Target, a predicted transcriptional regulator from Micrococcales: MAVRRNRGELETSVLRILWSAERPLSARQIMDDFPAGAAPALTTMLTVLDRLVKKTTVTKISNGANGFVFAASAPESSFTADAMVSALSASSDRGAALLQFAGELDRQDIELLRSVLGTDEPSE
Starting binder, a nanobody: QVQLQESGGGLVQPGGSLRLSCAASGDVSSIDVMGWYRQSPGKQRELVATINDDGDTRHVYSVKGRFTISRENAKNAWYLQMNSLKPEDTGVYYCHAILSGLDDSWGQGTQVTVSS

A model of the two together, with the target as the first chain:
């Protein structure tokens, strides 16, 4: 069966499932958490999991005689922060990028940033 | 099949440094990802850092900036450089190899104790 979404979309879906899980999951348990009719075949799931493991975004741990379970190697917030830092680091003008980013934040996010940055040194 | 042996653990004061080593033997070319885990007394084993064949690394938040995982291909060895050690870093540190074909291997562990 041909997958309707590209590899990146499937990898993102797997990670979201793992971030929502309270414990490591088997490949079949991950498949069970897909929307009805959207789960890939087991062989495709194992291939995706192998790629994510090789990228260090997912860990694989033996579950005794029951095969392997998988977990995201970090919480979603950590991956989000890494992506934000990477985007900033790729910019030729970090100052301009930061100003535009700050201008797009809503009030709740601004308040949160002020509380975190004010912990070390007041920015205003 | 891969055998892993950790070394470099010991007793160190807070703020000190240690370098852990993981030596691999056997079918070393089958190792896709190497990781360091630790187990503090009374707690579950937790991931610390990973490195893949491409040299991409990941460190958990609690050690980021203090610990660095690395690889020395010529010696089939992996390292965890641990700086600015804290008492909460105390535990048994294990290296863990993820092998081709969805297999894995663990080392025996090395004790790290950080005490004032």
């Amino acid at each position: 069966m041909a997958v309707r979404r590209n590899r990146g979309e499937l990898e993102t879906s797997v990670l979201r499932i793992l971030w929502s899980a309270e414990r490591p999951l088997s490949a079949r348990q991950i498949m069970d958490d897909f929307p009805a009719g959207a789960a890939p075949a087991l062989t495709t799931m194992l291939t995706v999991l192998d790629r994510l493991v090789k990228k260090t975004t997912v860990t694989k741990i033996s579950n005794g005689a029951n095969g392997f379970v998988f977990a995201a190697s970090a919480p979603e917030s950590s991956f989000t922060a890494d992506a934000m830092v990477s985007a900033l680091s790729a910019s030729s003008d970090r100052g301009a990028a930061l100003l535009q980013f700050a201008g797009e934040l809503d009030r709740q996010d601004i308040e949160l940033l002020r509380s975190v940055l004010g912990t070390d040194e007041p920015s205003e | 099949q891969v055998q892993l042996q950790e070394s470099g653990g010991g007793l160190v004061q807070p703020g000190g440094s240690l370098r852990l080593s993981c030596a691999a033997s056997g079918d070393v070319s089958s190792i896709d990802v190497m990781g360091w885990y630790r187990q503090s007394p009374g707690k579950q084993r937790e991931l610390v850092a990973t490195i893949n064949d491409d040299g991409d690394t990941r460190h958990v938040y609690s050690v980021k900036g203090r610990f660095t995982i690395s690889r020395e291909n010529a010696k089939n060895a992996w390292y965890l450089q641990m700086n600015s050690l804290k008492p909460e870093d105390t535990g048994v540190y294990y290296c863990h190899a993820i092998l081709s074909g969805l297999d894995d291997s663990w080392g025996q562990g090395t004790q790290v104790t950080v005490s004032s």

No binder here has been made or tested; structures and binding outcomes alike are computed predictions. Binder residues are numbered straight along the chain, not by an antibody scheme.

Where does the binder sit? The modelled site combines target helix residues D50, V53, K54, F79 and D82, strand residues K60, S62 and F68, and loop residues T56 and S73. In the binder's CDR1, D32 forms a salt bridge with K54 but lies near the like-charged D50, while V33 packs against V53 and K54. In CDR2, T50 and N52 rest on T56, N52 hydrogen-bonds to the backbone of K54, and R58 reaches the backbone of T56, F79 and D82. In CDR3, I98 meets V53 and K60, L102 meets F68, and D104 hydrogen-bonds to S62 and touches F68. Framework residues L47 and K64 contact S73 and D82.

## I to T at 98, L to D at 102

Two CDR3 mutations arrive together. Is this variant going to bind the target worse?

Result: No, much better, by prediction, and both mutations are carried forward. T98 keeps its contact with K60 but drops V53. D102 gains a salt bridge with K60 and still touches F68, though it sits near D50, another acid. D32 loses its salt bridge with K54. An acid facing K60 plausibly helps, but this variant cannot divide the credit.

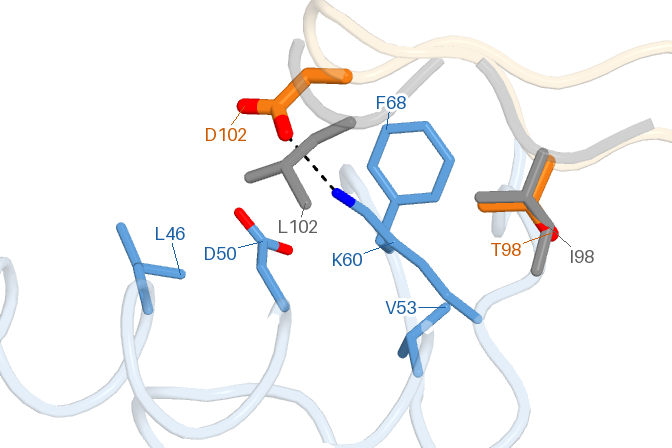
Mutations I to T at 98 and L to D at 102, with target residues L46, D50, V53, K60 and F68; old side chains are gray, new ones orange and target residues blue. The close-ups each come from a single predicted structure, whose polar contacts are dashed; a bond that most other predictions lack is treated as absent in the text.

## T to V at 98

Is predicted binding better after T to V at position 98 in CDR3, or not?

Result: Not. It's far worse, and T98 stays. Threonine packs on the target's K60; with valine, the model finds no placement it can trust. The two side chains are similar in size, but valine lacks the hydroxyl, so some polarity may be needed beside K60. No hydrogen bond from T98 was seen, so the contacts leave this partly unexplained.

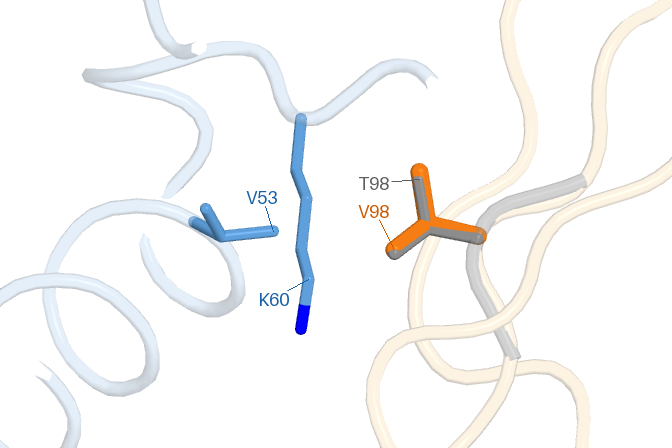
T to V at 98, laid onto the earlier design's pose, with target residues V53 and K60.

## D to F at 103

D103, in CDR3, only grazes the target's F68. Could you be kind and say whether after D to F at position 103 the binder is expected to attach better than before?

Result: No, it is predicted to attach far less well, and D103 stays. Two aromatic rings might have been expected to stack, yet the complex is no longer modelled with confidence. Phenylalanine's bulk may be too much for this spot.

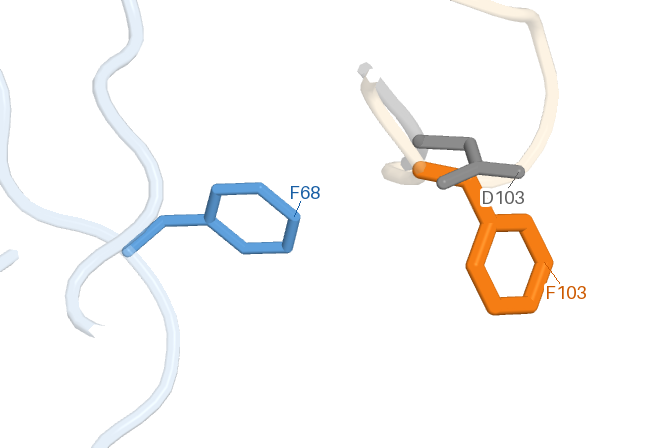
D to F at 103, with target residue F68.

## N to Q at 52, D to Y at 104

Assess whether the variant with N to Q at 52 in CDR2 and D to Y at 104 in CDR3 is likely to gain or lose affinity for the target.

Result: Likely to lose affinity, and by a wide margin in the prediction; neither mutation is kept. Before, N52 hydrogen-bonds to the backbone of K54 and packs on T56, while D104 hydrogen-bonds to S62 and its backbone and packs on F68. Afterwards no reliable pose remains. Tyrosine is larger and has no negative charge, a plausible problem at S62, but either mutation could be to blame.

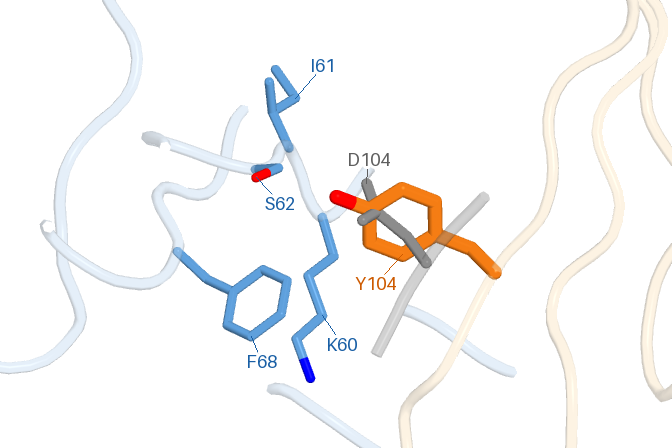
D to Y at 104, with target residues K60, I61, S62 and F68.

## V to I at 33

V33, in CDR1, packs on the target's V53. Would you please tell me where the V to I variant at position 33 stands relative to the best design so far in predicted binding?

Result: Far behind it, so valine stays. Isoleucine is just as greasy and only slightly larger, yet the model loses its confident view of the complex. One inference is that space beside V53 is tight.

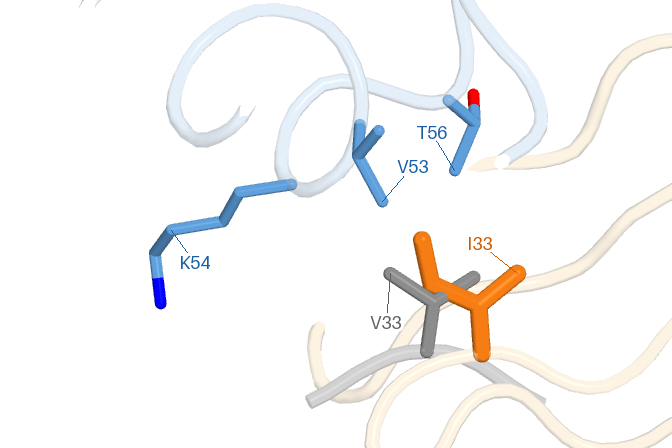
V to I at 33, with target residues V53, K54 and T56.

## D to N at 102

Can I order D to N at position 102, in CDR3, without worrying about losing binding?

Result: Yes, binding is predicted to hold steady, though with no gain to justify replacing D102. The salt bridge with K60 goes, but N102 hydrogen-bonds to K60 and still packs on F68. The nearby like charge of D50 also stops mattering. Polarity, rather than a full charge, may be enough here.

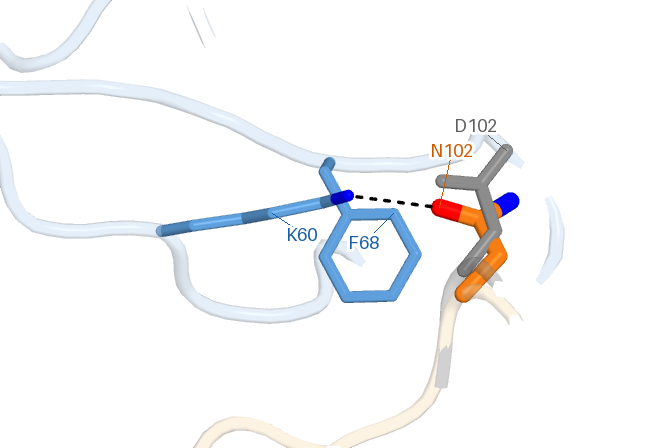
D to N at 102, with target residues K60 and F68.

## D to G at 103

Glycine removes the whole side chain at 103 in CDR3. Is the D to G variant going to bind the target worse?

Result: No, about equally, according to the prediction, and the best design so far keeps D103. Aspartate made only a faint contact with F68, and glycine does the same. D102 also no longer sits close to D50. The side chain at 103 probably contributes little.

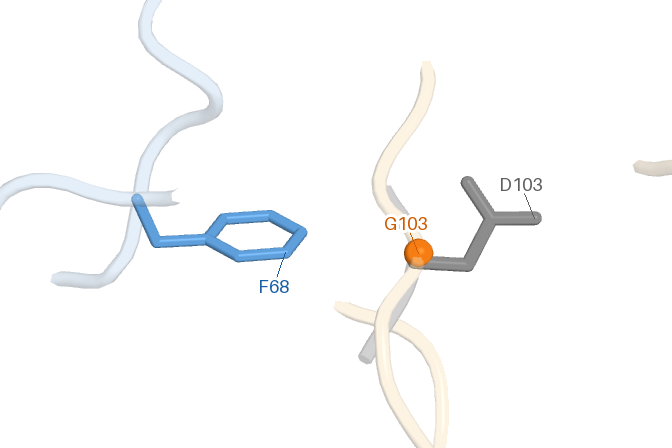
D to G at 103, with target residue F68.

## D to I at 102

Is predicted binding better after D to I at position 102 in CDR3, or not?

Result: Not. It's far worse, and D102 stays. The salt bridge with K60 disappears, and I102 merely brushes F68, where aspartate had packed. D32 also returns to an uncomfortable position near D50. A greasy side chain cannot pair with K60's charge, which probably accounts for some of the loss.

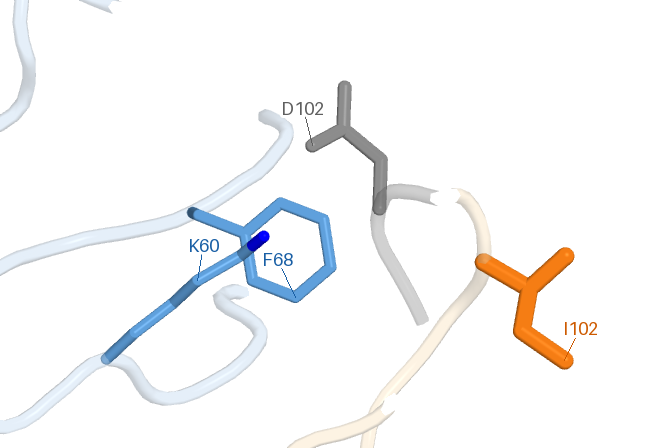
D to I at 102, with target residues K60 and F68.

## T to E at 98, D to Y at 104

Could you be kind and say whether after T to E at 98 and D to Y at 104, both in CDR3, the binder is expected to attach better than before?

Result: No, it is predicted to attach far less well, and both mutations are dropped. T98 had packed on K60, and D104 had held S62 and F68; now no binding pose is convincing. An acid near K60 sounds attractive, but glutamate is much larger than threonine. The pairing hides which mutation does the harm.

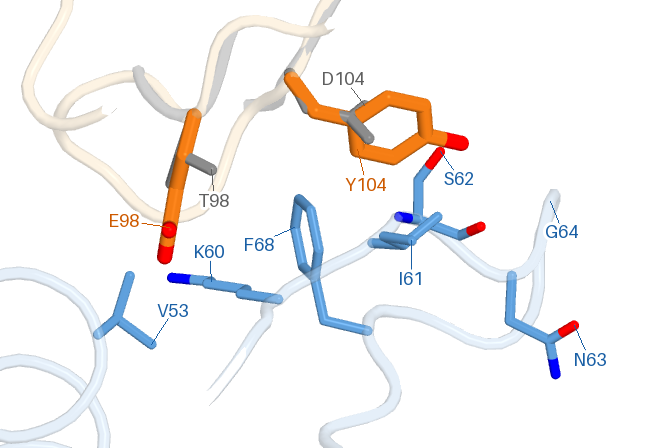
T to E at 98 and D to Y at 104, laid onto the earlier design's pose, with target residues V53, K60, I61, S62, N63, G64 and F68.

## G to S at 101, D to E at 104

G101, in CDR3, has no steady contact with the target. Assess whether the variant with G to S there and D to E at 104 is likely to gain or lose affinity.

Result: Likely to lose affinity, heavily, in the prediction; both mutations are rejected. The binder settles in a different place. The backbones of S101 and the target's R7 hydrogen-bond, while E104 packs on P40 and T44 and hydrogen-bonds to T44 and the backbone of A41. The S62 contacts are gone. Glutamate's extra length may disfavor the old site, but the serine could contribute too.

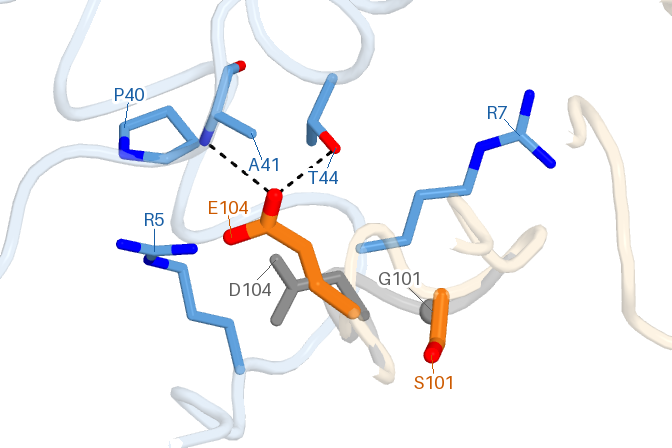
G to S at 101 and D to E at 104, with the old binder laid onto the new pose and target residues R5, R7, P40, A41 and T44.

## D to N at 102, D to E at 104

Asparagine at 102 was level when tried alone. Would you please tell me where the variant adding D to E at 104 stands relative to the best design so far in predicted binding?

Result: Far behind it, and neither CDR3 mutation is kept. The contacts to K60, S62 and F68 no longer appear in any dependable pose. Since D to N alone was tolerated, suspicion falls on glutamate at 104, which keeps the charge but is longer. A combined effect is still possible.

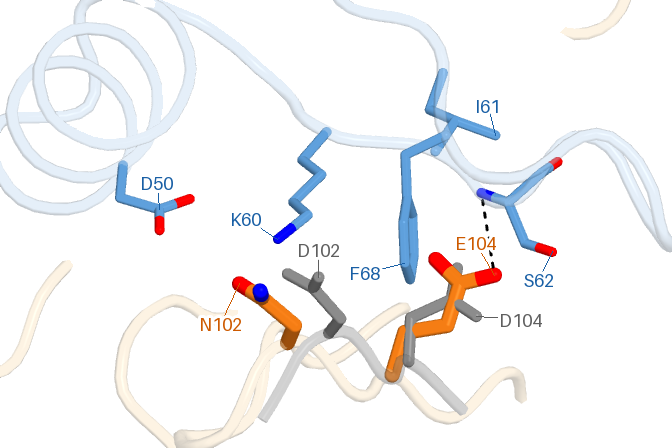
D to N at 102 and D to E at 104, with target residues D50, K60, I61, S62 and F68.

## D to E at 32, D to Q at 104

Can I order D to E at 32 in CDR1 with D to Q at 104 in CDR3 without worrying about losing binding?

Result: No, binding likely drops, with a large predicted loss, so both aspartates stay. D32 only skims K54, whereas D104 hydrogen-bonds to S62 and packs on F68. The new complex has no confident structure. Glutamine is longer than aspartate and uncharged, which may suit S62 poorly, though the change at 32 is not ruled out.

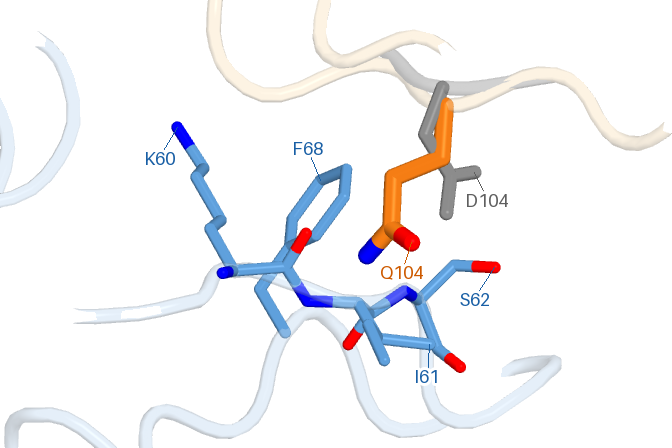
D to Q at 104, laid onto the earlier design's pose, with target residues K60, I61, S62 and F68.

## D to R at 56, R to H at 58

Both positions are in CDR2. Is the variant with D to R at 56 and R to H at 58 going to bind the target worse?

Result: Yes, much worse, by prediction, and neither mutation is kept. D56 had little contact with T56, but R58 hydrogen-bonds to the backbone of T56, packs on F79 and forms a salt bridge with D82. None of this survives in a pose worth trusting. Histidine is shorter and usually uncharged, a weaker partner for D82, yet the arginine at 56 may also matter.

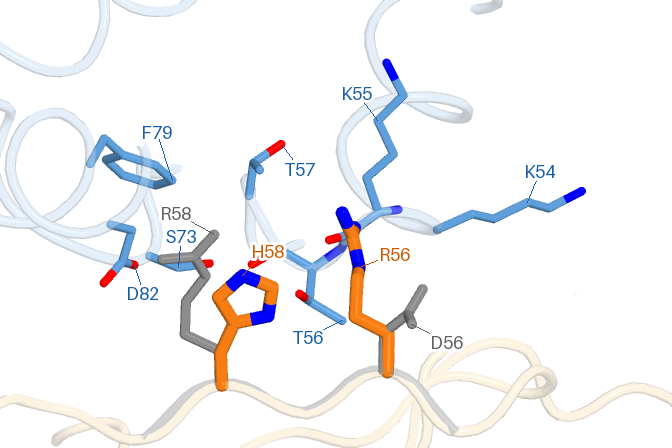
D to R at 56 and R to H at 58, laid onto the earlier design's pose, with target residues K54, K55, T56, T57, S73, F79 and D82.

## T to S at 98

Serine keeps threonine's hydroxyl but loses its methyl group. Is predicted binding better after T to S at position 98 in CDR3, or not?

Result: Not. It's far worse, and T98 remains. Its packing on K60 thins to faint touches on V53 and K60. The missing methyl may explain the weaker contact, but so large a drop is more than these contacts account for. D102 also moves out of D50's reach, which should not hurt.

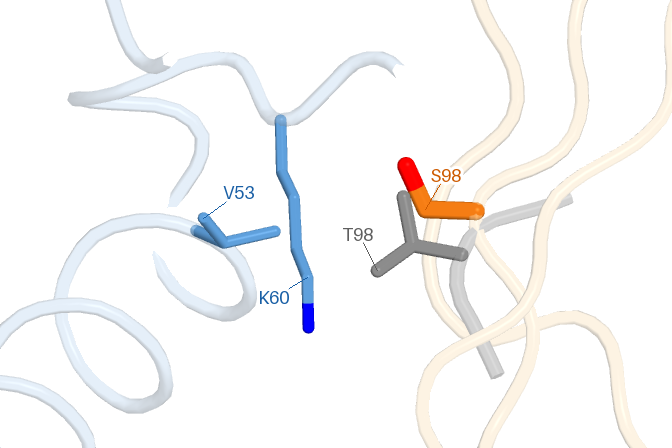
T to S at 98, with target residues V53 and K60.

## T to L at 50

T50, in CDR2, packs on the target's T56. Could you be kind and say whether after T to L at position 50 the binder is expected to attach better than before?

Result: Yes, it is predicted to attach better, a plain gain, and L50 is carried forward. Leucine packs on both T56 and T59. Nearby, R58 adds a hydrogen bond to S73 and packs on it. The larger, greasier side chain probably covers more of the target's surface.

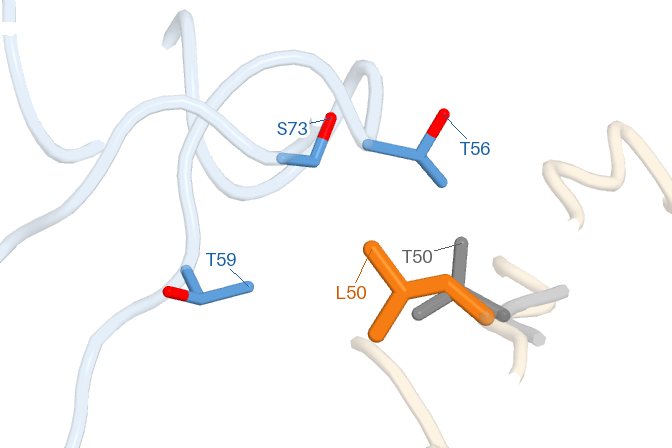
T to L at 50, with target residues T56, T59 and S73.

## V to E at 33, R to K at 58

Assess whether the variant with V to E at 33 in CDR1 and R to K at 58 in CDR2 is likely to gain or lose affinity for the target.

Result: Likely to lose affinity, by a large predicted margin; V33 and R58 stay. V33 had packed on V53, and R58 had reached T56, S73, F79 and D82. The model can no longer place the partners reliably. A charged glutamate is a poor match for V53, while lysine keeps the positive charge but not arginine's hydrogen-bonding capacity. The two effects cannot be separated.

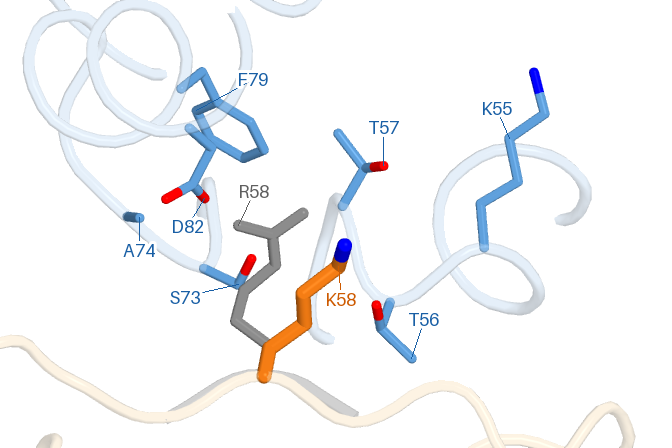
R to K at 58, laid onto the earlier design's pose, with target residues K55, T56, T57, S73, A74, F79 and D82.

## V to K at 33

Would you please tell me where the V to K variant at position 33, in CDR1, stands relative to the best design so far in predicted binding?

Result: Far behind it, so V33 stays. Valine's packing on V53 is not replaced by anything the model can define. Lysine is long and charged, an unlikely partner for a greasy valine.

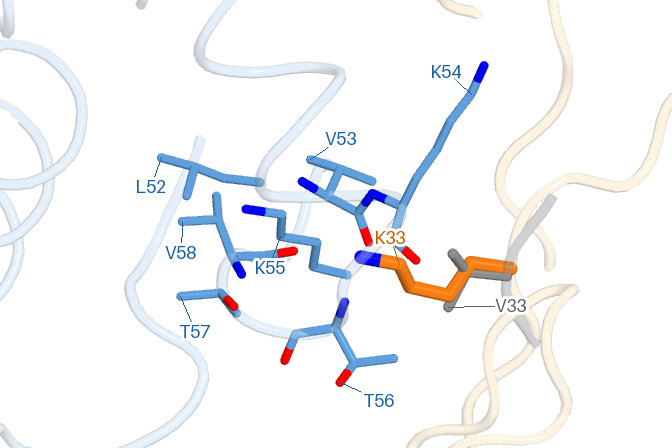
V to K at 33, laid onto the earlier design's pose, with target residues L52, V53, K54, K55, T56, T57 and V58.

## The best design overall

The overall best carries L50, T98 and D102, and is predicted to bind far better than the start: QVQLQESGGGLVQPGGSLRLSCAASGDVSSIDVMGWYRQSPGKQRELVALINDDGDTRHVYSVKGRFTISRENAKNAWYLQMNSLKPEDTGVYYCHATLSGDDDSWGQGTQVTVSS

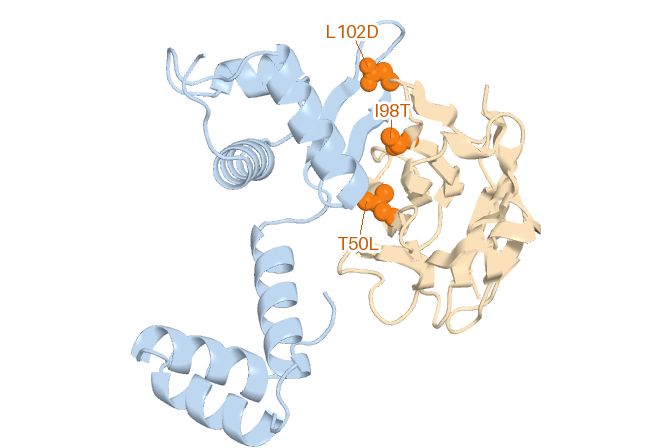
The whole final complex, with the target pale blue, the binder pale orange and the side chains that differ from the start shown as orange spheres.

## What this target wants from a binder

What do the predictions favor? At 33, a compact, greasy valine against V53: isoleucine and lysine each fail alone, and glutamate fails in a pair. At 50, leucine over T56 and T59. At 58, arginine, which reaches T56, S73, F79 and D82; histidine and lysine fail there, but only alongside other mutations.

In CDR3, threonine suits 98, where valine and serine both fall well short. Position 102 wants a polar partner for K60, either aspartate or asparagine, and not isoleucine. Position 103 tolerates glycine but not phenylalanine. At 104, aspartate holds S62 and sits against F68; tyrosine, glutamate and glutamine all fail there, though always in pairs, so the case for aspartate is strong but not isolated.

The predictions therefore advise against bulk at 103, greasy side chains facing K60 at 102, and charge against V53. N52, which bonds to the backbone of K54, is also worth keeping, although its only test was in a pair.